# Questions for a Nanobody on a Bacterial RNAse-Domain Protein

## How the starting design sits

The target is a Mut7-C RNAse domain-containing protein from Bacteria. The binder is a nanobody, and both chains are numbered sequentially from their first residue.

Target sequence: MSKADVHKKKGFIADAMLGRLARWMRFLGYDVLYCRDIDDRELVRTARAEDRILLTRDRELTKRFSVSHLLIRSEDVREQLKEVLSAFPGDRSERRCMQCNTPIRDIRKREVEGLVPEYVYLHNSRFQQCPRCGRIYWEGSHTENISRLLRELGGDLEMD

Starting design: QVQLQESGGGLVQPGGSLRLSCAASGLFNEVLVMGWFRQAPGKEREFVAMIGFLDDGTDYADSVKGRFTISRDNGKNTVYLQMDSLKPEDTAVYYCAASTEYYSTLYYPEHYDSWGQGTQVTVSS

Predicted complex (target, then binder):
Amino acid sequence: MSKADVHKKKGFIADAMLGRLARWMRFLGYDVLYCRDIDDRELVRTARAEDRILLTRDRELTKRFSVSHLLIRSEDVREQLKEVLSAFPGDRSERRCMQCNTPIRDIRKREVEGLVPEYVYLHNSRFQQCPRCGRIYWEGSHTENISRLLRELGGDLEMD
Amino acid sequence: QVQLQESGGGLVQPGGSLRLSCAASGLFNEVLVMGWFRQAPGKEREFVAMIGFLDDGTDYADSVKGRFTISRDNGKNTVYLQMDSLKPEDTAVYYCAASTEYYSTLYYPEHYDSWGQGTQVTVSS
């Protein structure tokens, strides 16, 4: 492992069954590829070529192909996230766009005016935006509960 | 694409109960939130309830709080709306909706990417 690799976070690729997990992993700061139309051979090829951990529930796939993987046991996304956090606690970074996997950036509130519903604009002070697709993120009362849950899921691990 | 199919609508007397179901198929694995909306004749579609799939967190329109309960079955792709203490003003077509996008407030129809065809609920006066 080179010196550069000592600081590099592991990337992931999720099979088609794990789209919800992939999106929430991105929200937590994991680098996760997800393609709903990818077949098994291409999934494994991409995992190998990009040195990514394959996330799958398909035990037969992991028997047919030699690939670095995490076999996800639960059907519940909350439990799936616990499995990932337990296995790869140190591989998170900044929050990523749930749609396109790009790190999201703080954006000034005045730049969001007219781009979100008026209610959202008036009741929120902090916004983030995906620089690739333009999607805007904010913290409301609903997402405060989600943020608390996600901190609790990661709370048994030291946080950066 | 997520395909949504509602069922469980019908005619009830005031004070009665109904349980709506919404079965999801297709690309359900990308769904982050599901909700219920309703539309009375001549009115706009309005928010009823929603449930988030990560924390099972729920929210409700003020007009139905305490009477309606949204829930889901973890082992199935089905979301339910238990409607108790029904009133004539609850009469509407009820629509199931799903979102694959992250939003902090999901009270608006444009925040949902997939919709069912609707099921009629009629509360006779």

Everything here, from the structures to the verdicts on binding, comes from a structure prediction model; no assay has tested any of it.

In the modelled complex, the nanobody's CDR1 lies along an arginine-rich helix of the target. Its E30 forms salt bridges with target R23 and R36, and its L32 sits against R20, R23 and W24. From CDR2, L54 reaches target W24, R78, L149 and L150. CDR3 runs beside a target strand, where Y103 and S104 meet W138. This design is the first baseline, and each variant below is compared with the best design so far.

## The start of CDR3 and its CDR2 neighbor

E101 is in the binder's CDR3, where it packs against target R135 and forms a salt bridge with it. What happens with E101->D, which keeps the negative charge on a shorter side chain?

Result: the modelled interface improves greatly, and this variant becomes the baseline. D101 keeps the salt bridge to R135 and adds a hydrogen bond and packing with target Y137. The shorter acid probably suits this spot better, though the contacts may not account for the whole gain.

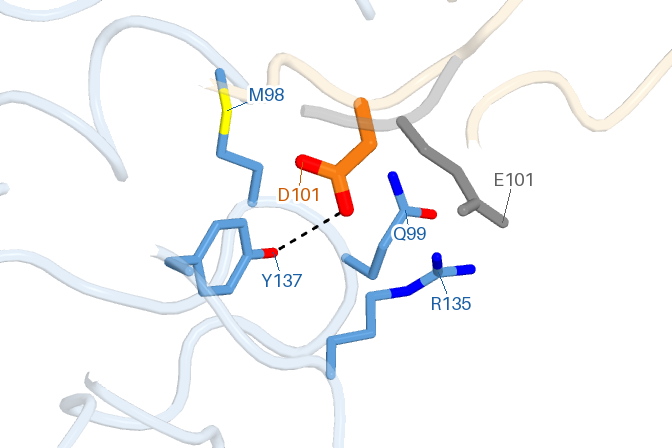
E101->D beside target residues M98, Q99, R135 and Y137, with the old side chain gray, the new one orange and the target blue. Dashes in these pictures mark polar contacts in a single prediction; the discussion ignores those that don't recur across predictions.

Now CDR2. The binder's D55 only grazes target I146 and L149. What does D55->M do, trading a small charged side chain for a longer, greasy one?

Result: this variant is far less likely to bind, by the model, so the baseline stays. M55 rests against target N145, while elsewhere D59 loses its contacts with H142 and L32 its packing on R20. Y102 and S104 pick up contacts of their own, so the contact changes are mixed and don't fully explain so large a drop.

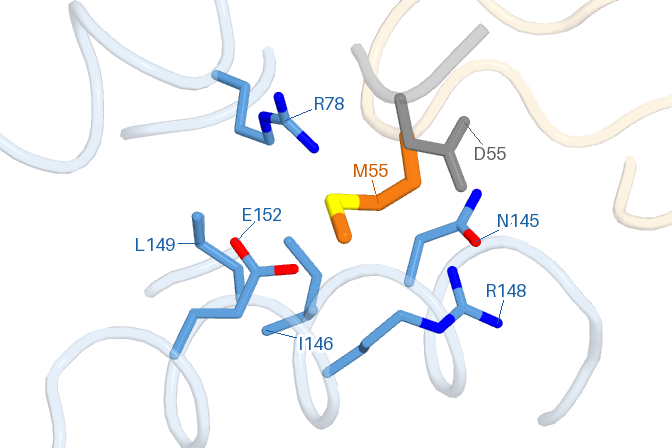
D55->M with target residues R78, N145, I146, R148, L149 and E152.

Back to position 101, where D101 now holds target R135 by a salt bridge and also meets Y137. Can a large aromatic residue do the same job? The mutation is D101->Y.

Result: the modelled interface deteriorates, and D101 is kept. Y101 does make hydrogen bonds to target Q99 and R135 and packs on both, but the salt bridge and the contacts with Y137 are gone. A likely reason is charge: tyrosine is neutral and cannot pair with an arginine as an acid does.

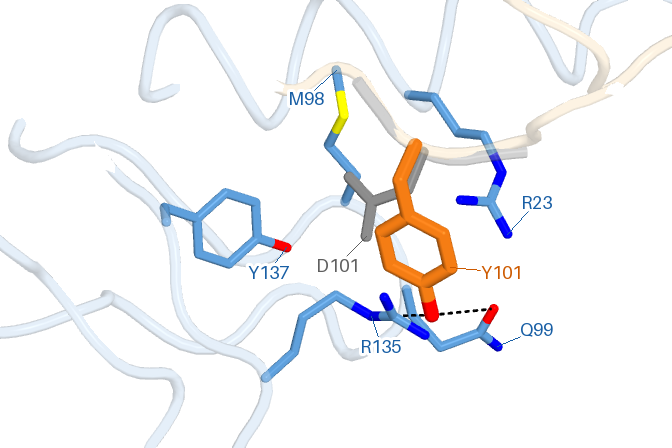
D101->Y with target residues R23, M98, Q99, R135 and Y137.

## The far end of CDR3

Further along CDR3, the binder's Y108 lies against target P117 and V120, and H111 against P117 and W138. What if both become less polar, as Y108->F + H111->L?

Result: by the model, this pair is more likely to bind, and it becomes the new baseline. F108 keeps its two neighbors and adds Y119, while L111 stays on W138 but leaves P117. Less polar side chains plausibly suit this largely hydrophobic patch, but the pair was made together, so neither mutation can claim the gain.

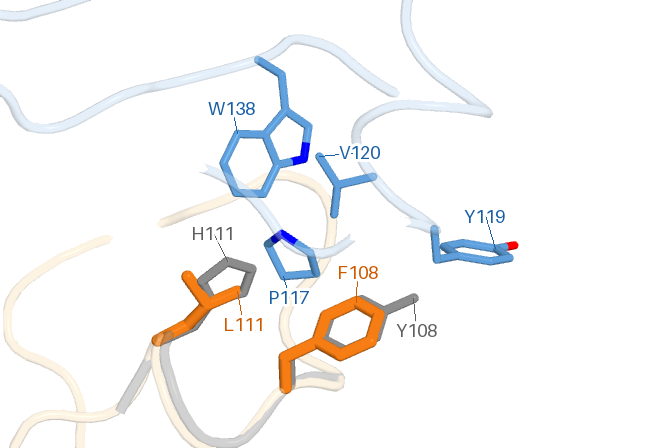
Y108->F + H111->L with target residues P117, Y119, V120 and W138.

## CDR1 beside the arginines

In CDR1, the binder's L27 packs on target R36. Would a polar partner serve the arginine differently? The mutation is L27->Q.

Result: no real change in predicted binding, and L27 stays. Q27 still packs on R36 and gains a hydrogen bond to it. That added bond seems to be worth little here, perhaps because the contact is a small part of the interface.

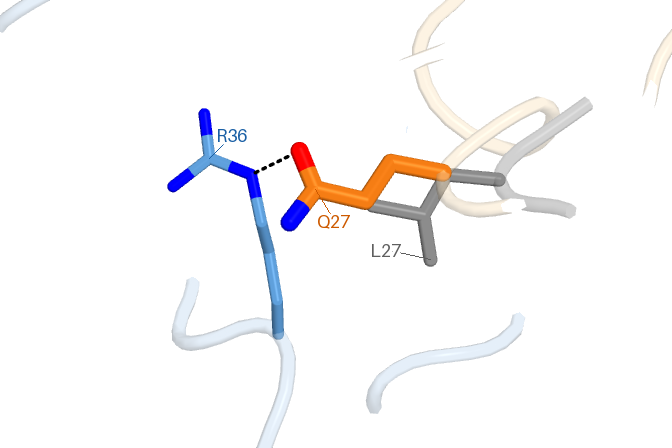
L27->Q with target residue R36.

The next variant spans two loops. E30 in CDR1 forms salt bridges with target R23 and R36 and a hydrogen bond to Y34. L54 in CDR2 sits among W24, R78, I146, L149 and L150. What becomes of the complex with E30->Y + L54->H?

Result: the modelled interface deteriorates severely, and the baseline is unchanged. The model no longer settles on a placement for either new residue, so there are no contacts to read. One mutation removes a negative charge facing arginines and the other puts a polar ring among mostly greasy neighbors. Either could be to blame, and this variant can't separate them.

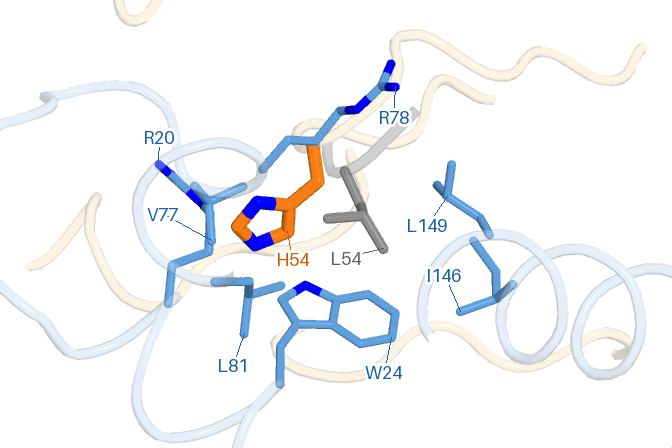
L54->H, laid onto the earlier design's pose, with target residues R20, W24, V77, R78, L81, I146 and L149.

What if position 30 changes alone and keeps its charge? E30->D shortens the acid that pairs with target R23 and R36 and meets Y34.

Result: predicted binding holds level, and E30 remains in the baseline. D30 makes the same salt bridges, the same hydrogen bond and the same packing. The retained negative charge is the likely reason that so little changes.

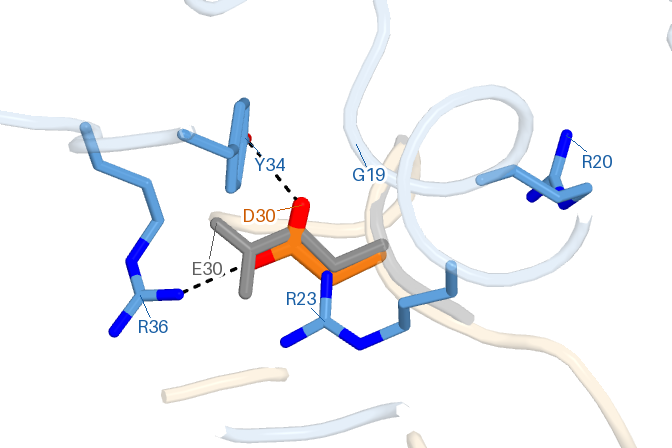
E30->D with target residues G19, R20, R23, Y34 and R36.

## The middle of CDR3 and the CDR2 pocket

In the current baseline, the side chain of the binder's S104 hydrogen-bonds to the backbone of target G140 and packs on G140 and T143. What follows if that side chain is removed altogether, by S104->G?

Result: the modelled interface improves, and G104 joins the baseline. The contacts of S104 give way to backbone-to-backbone hydrogen bonds with target W138, S141 and H142. Elsewhere, M50 now packs on H142, and L54 reaches V77 and L81. With no side chain in the way, the loop may be able to come closer to the target.

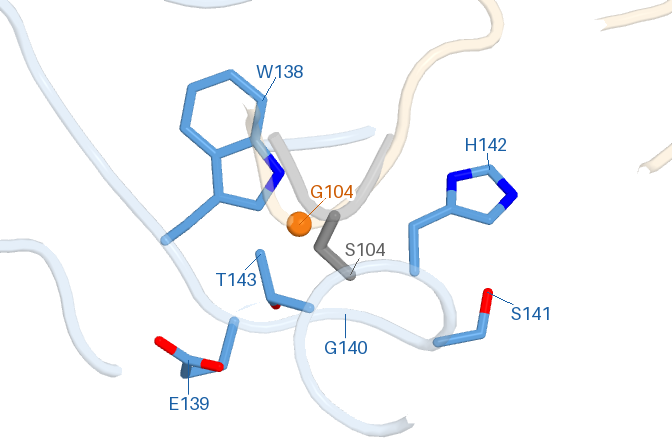
S104->G with target residues W138, E139, G140, S141, H142 and T143.

L111, near the end of CDR3, packs on target W138. Does it need to be greasy? L111->N tests a polar side chain of similar size.

Result: the model sees about the same likelihood of binding, so L111 is kept. N111 makes only slight contact with W138, while T100 now packs on R23. The contact at 111 appears to contribute little by itself.

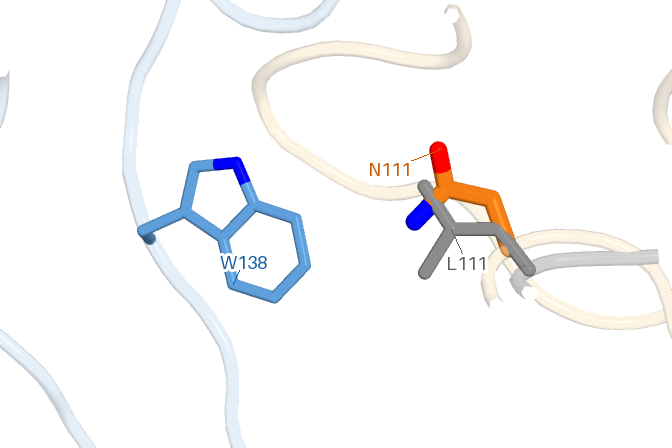
L111->N with target residue W138.

L54 now lies among target W24, V77, R78, L81, I146, L149 and L150, and T105 in CDR3 hydrogen-bonds to W138. How does the complex respond to L54->K + T105->L?

Result: this variant is much less likely to bind, by the model, and is set aside. Neither new residue gets a dependable position, so its contacts can't be described. A positive charge is a poor match for a mostly hydrophobic pocket that also holds R78, which may be the cause. Yet T105->L also gives up a polar group, and its share is unknown.

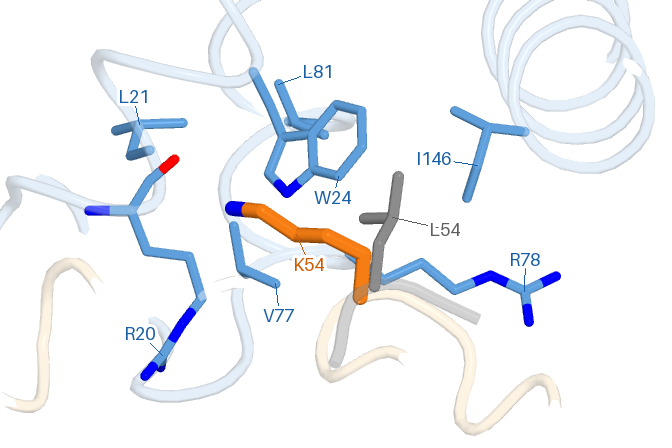
L54->K, laid onto the earlier design's pose, with target residues R20, L21, W24, V77, R78, L81 and I146.

Next to L54, the binder's F53 packs on target R20. Does a larger aromatic side chain get more from that arginine? The mutation is F53->W.

Result: the prediction hardly moves, and F53 stays. W53 packs on R20 just as F53 does. Both are aromatic, which probably makes them interchangeable here.

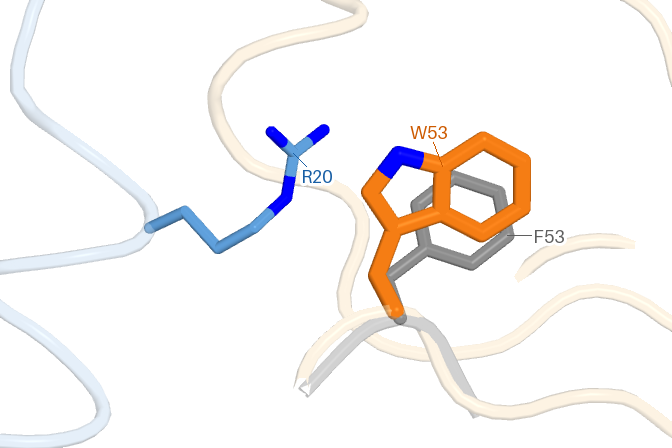
F53->W with target residue R20.

## The edges of CDR1 and CDR3

L27 still rests on target R36. What does an aromatic ring do there, with L27->F?

Result: again there is no clear difference in predicted binding, and the baseline keeps L27. F27 packs on R36 as before, while D55 in CDR2 loses its contact with I146. Leucine, glutamine and phenylalanine can all lie against this arginine, which may be why the position is so tolerant.

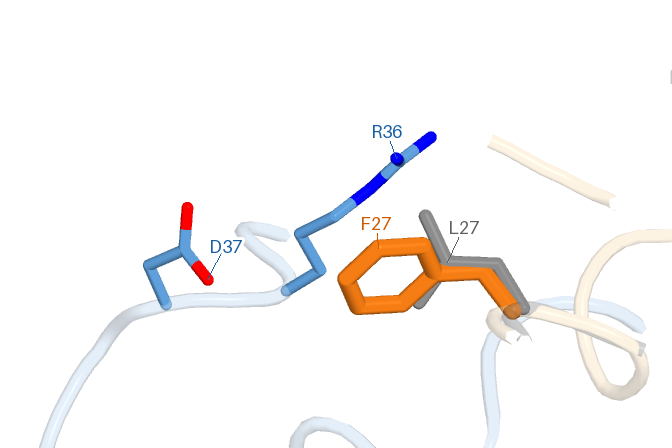
L27->F with target residues R36 and D37.

In CDR3, Y107 packs on target H142. Can a smaller, more polar ring take over, as Y107->H?

Result: the two come out about even by the model, and Y107 is retained. H107 also packs on H142. Both side chains are aromatic, so the contact probably survives the swap for that reason.

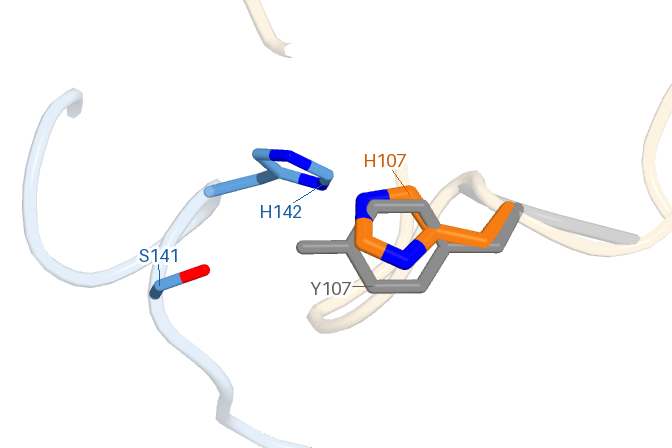
Y107->H with target residues S141 and H142.

F28 in CDR1 meets target R20 through a hydrogen bond from its own backbone. Does its side chain matter? F28->Y adds a hydroxyl group.

Result: predicted binding is essentially unchanged, and F28 stays. Y28 makes the same backbone hydrogen bond, which doesn't depend on which of these side chains is present.

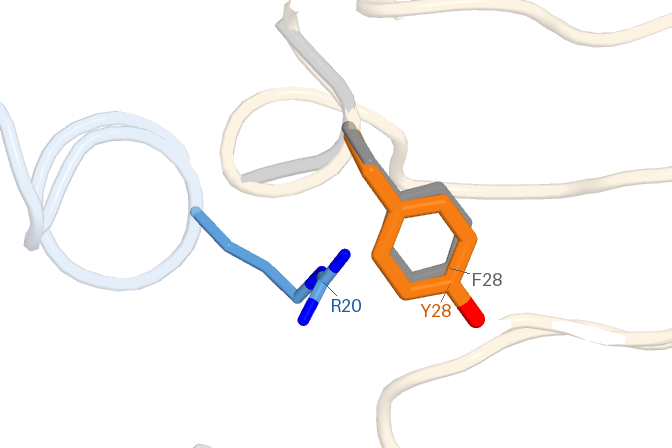
F28->Y with target residue R20.

In CDR3, L106 packs on target H142 and hydrogen-bonds to it through its backbone, while E110 packs on P117. What do L106->N + E110->D do together?

Result: the modelled interface deteriorates, and the baseline stands. Neither N106 nor D110 keeps a lasting contact with the target. L54 also loses L81, M50 loses H142, and G104 loses its bond with W138. The smaller, more polar N106 and the shorter D110 may both reach less well, but their effects can't be told apart.

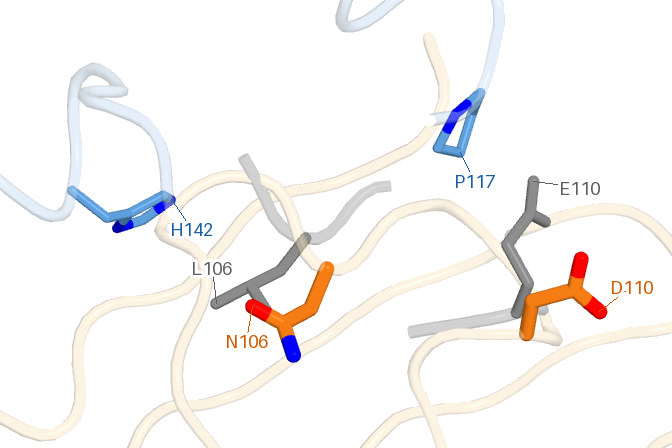
L106->N + E110->D with target residues P117 and H142.

## The design that emerges

The best design is the starting nanobody with E101->D, S104->G, Y108->F and H111->L. By the model, it is far more likely to bind than the start.

Final design: QVQLQESGGGLVQPGGSLRLSCAASGLFNEVLVMGWFRQAPGKEREFVAMIGFLDDGTDYADSVKGRFTISRDNGKNTVYLQMDSLKPEDTAVYYCAASTDYYGTLYFPELYDSWGQGTQVTVSS

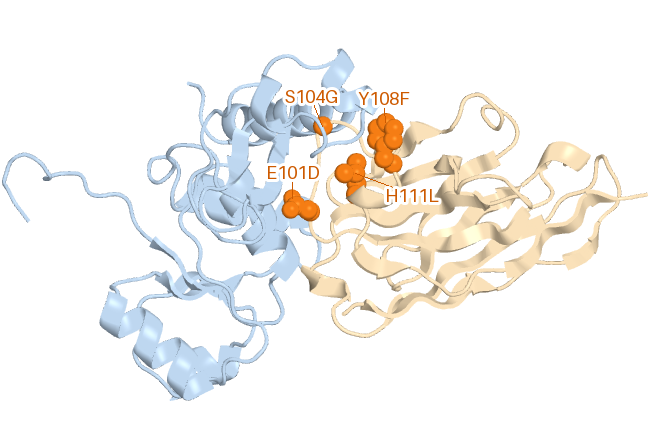
The whole final complex, with the target pale blue, the binder pale orange and the side chains that differ from the start shown as orange spheres.

## What this target wants from a binder

The predictions favor an acid opposite each arginine cluster. At position 101, facing target R135, aspartate does better than glutamate, and both do better than tyrosine. At position 30, facing R23 and R36, aspartate and glutamate do equally well. Losing that charge is suspect, though it was tried only alongside a change at L54.

They also favor a greasy side chain at 54, in the pocket around W24, V77, L81, I146, L149 and L150. Histidine and lysine there both coincide with a collapse in the prediction, each time with a second mutation present. Nearby, D55 is best left alone: methionine does great harm, for reasons the contacts leave partly open.

In CDR3, glycine at 104 is preferred to serine and lets the backbone bond to the target. Phenylalanine at 108 and leucine at 111 help as a pair, although asparagine at 111 does about as well as leucine. L106 and E110 are worth keeping, since changing both weakens the prediction.

Positions 27, 28, 53 and 107 tolerate the swaps tried, so they offer freedom but little predicted gain. What to avoid, then, is a neutral residue in place of the acid at 101, and, more tentatively, polar or charged groups in the pocket at 54.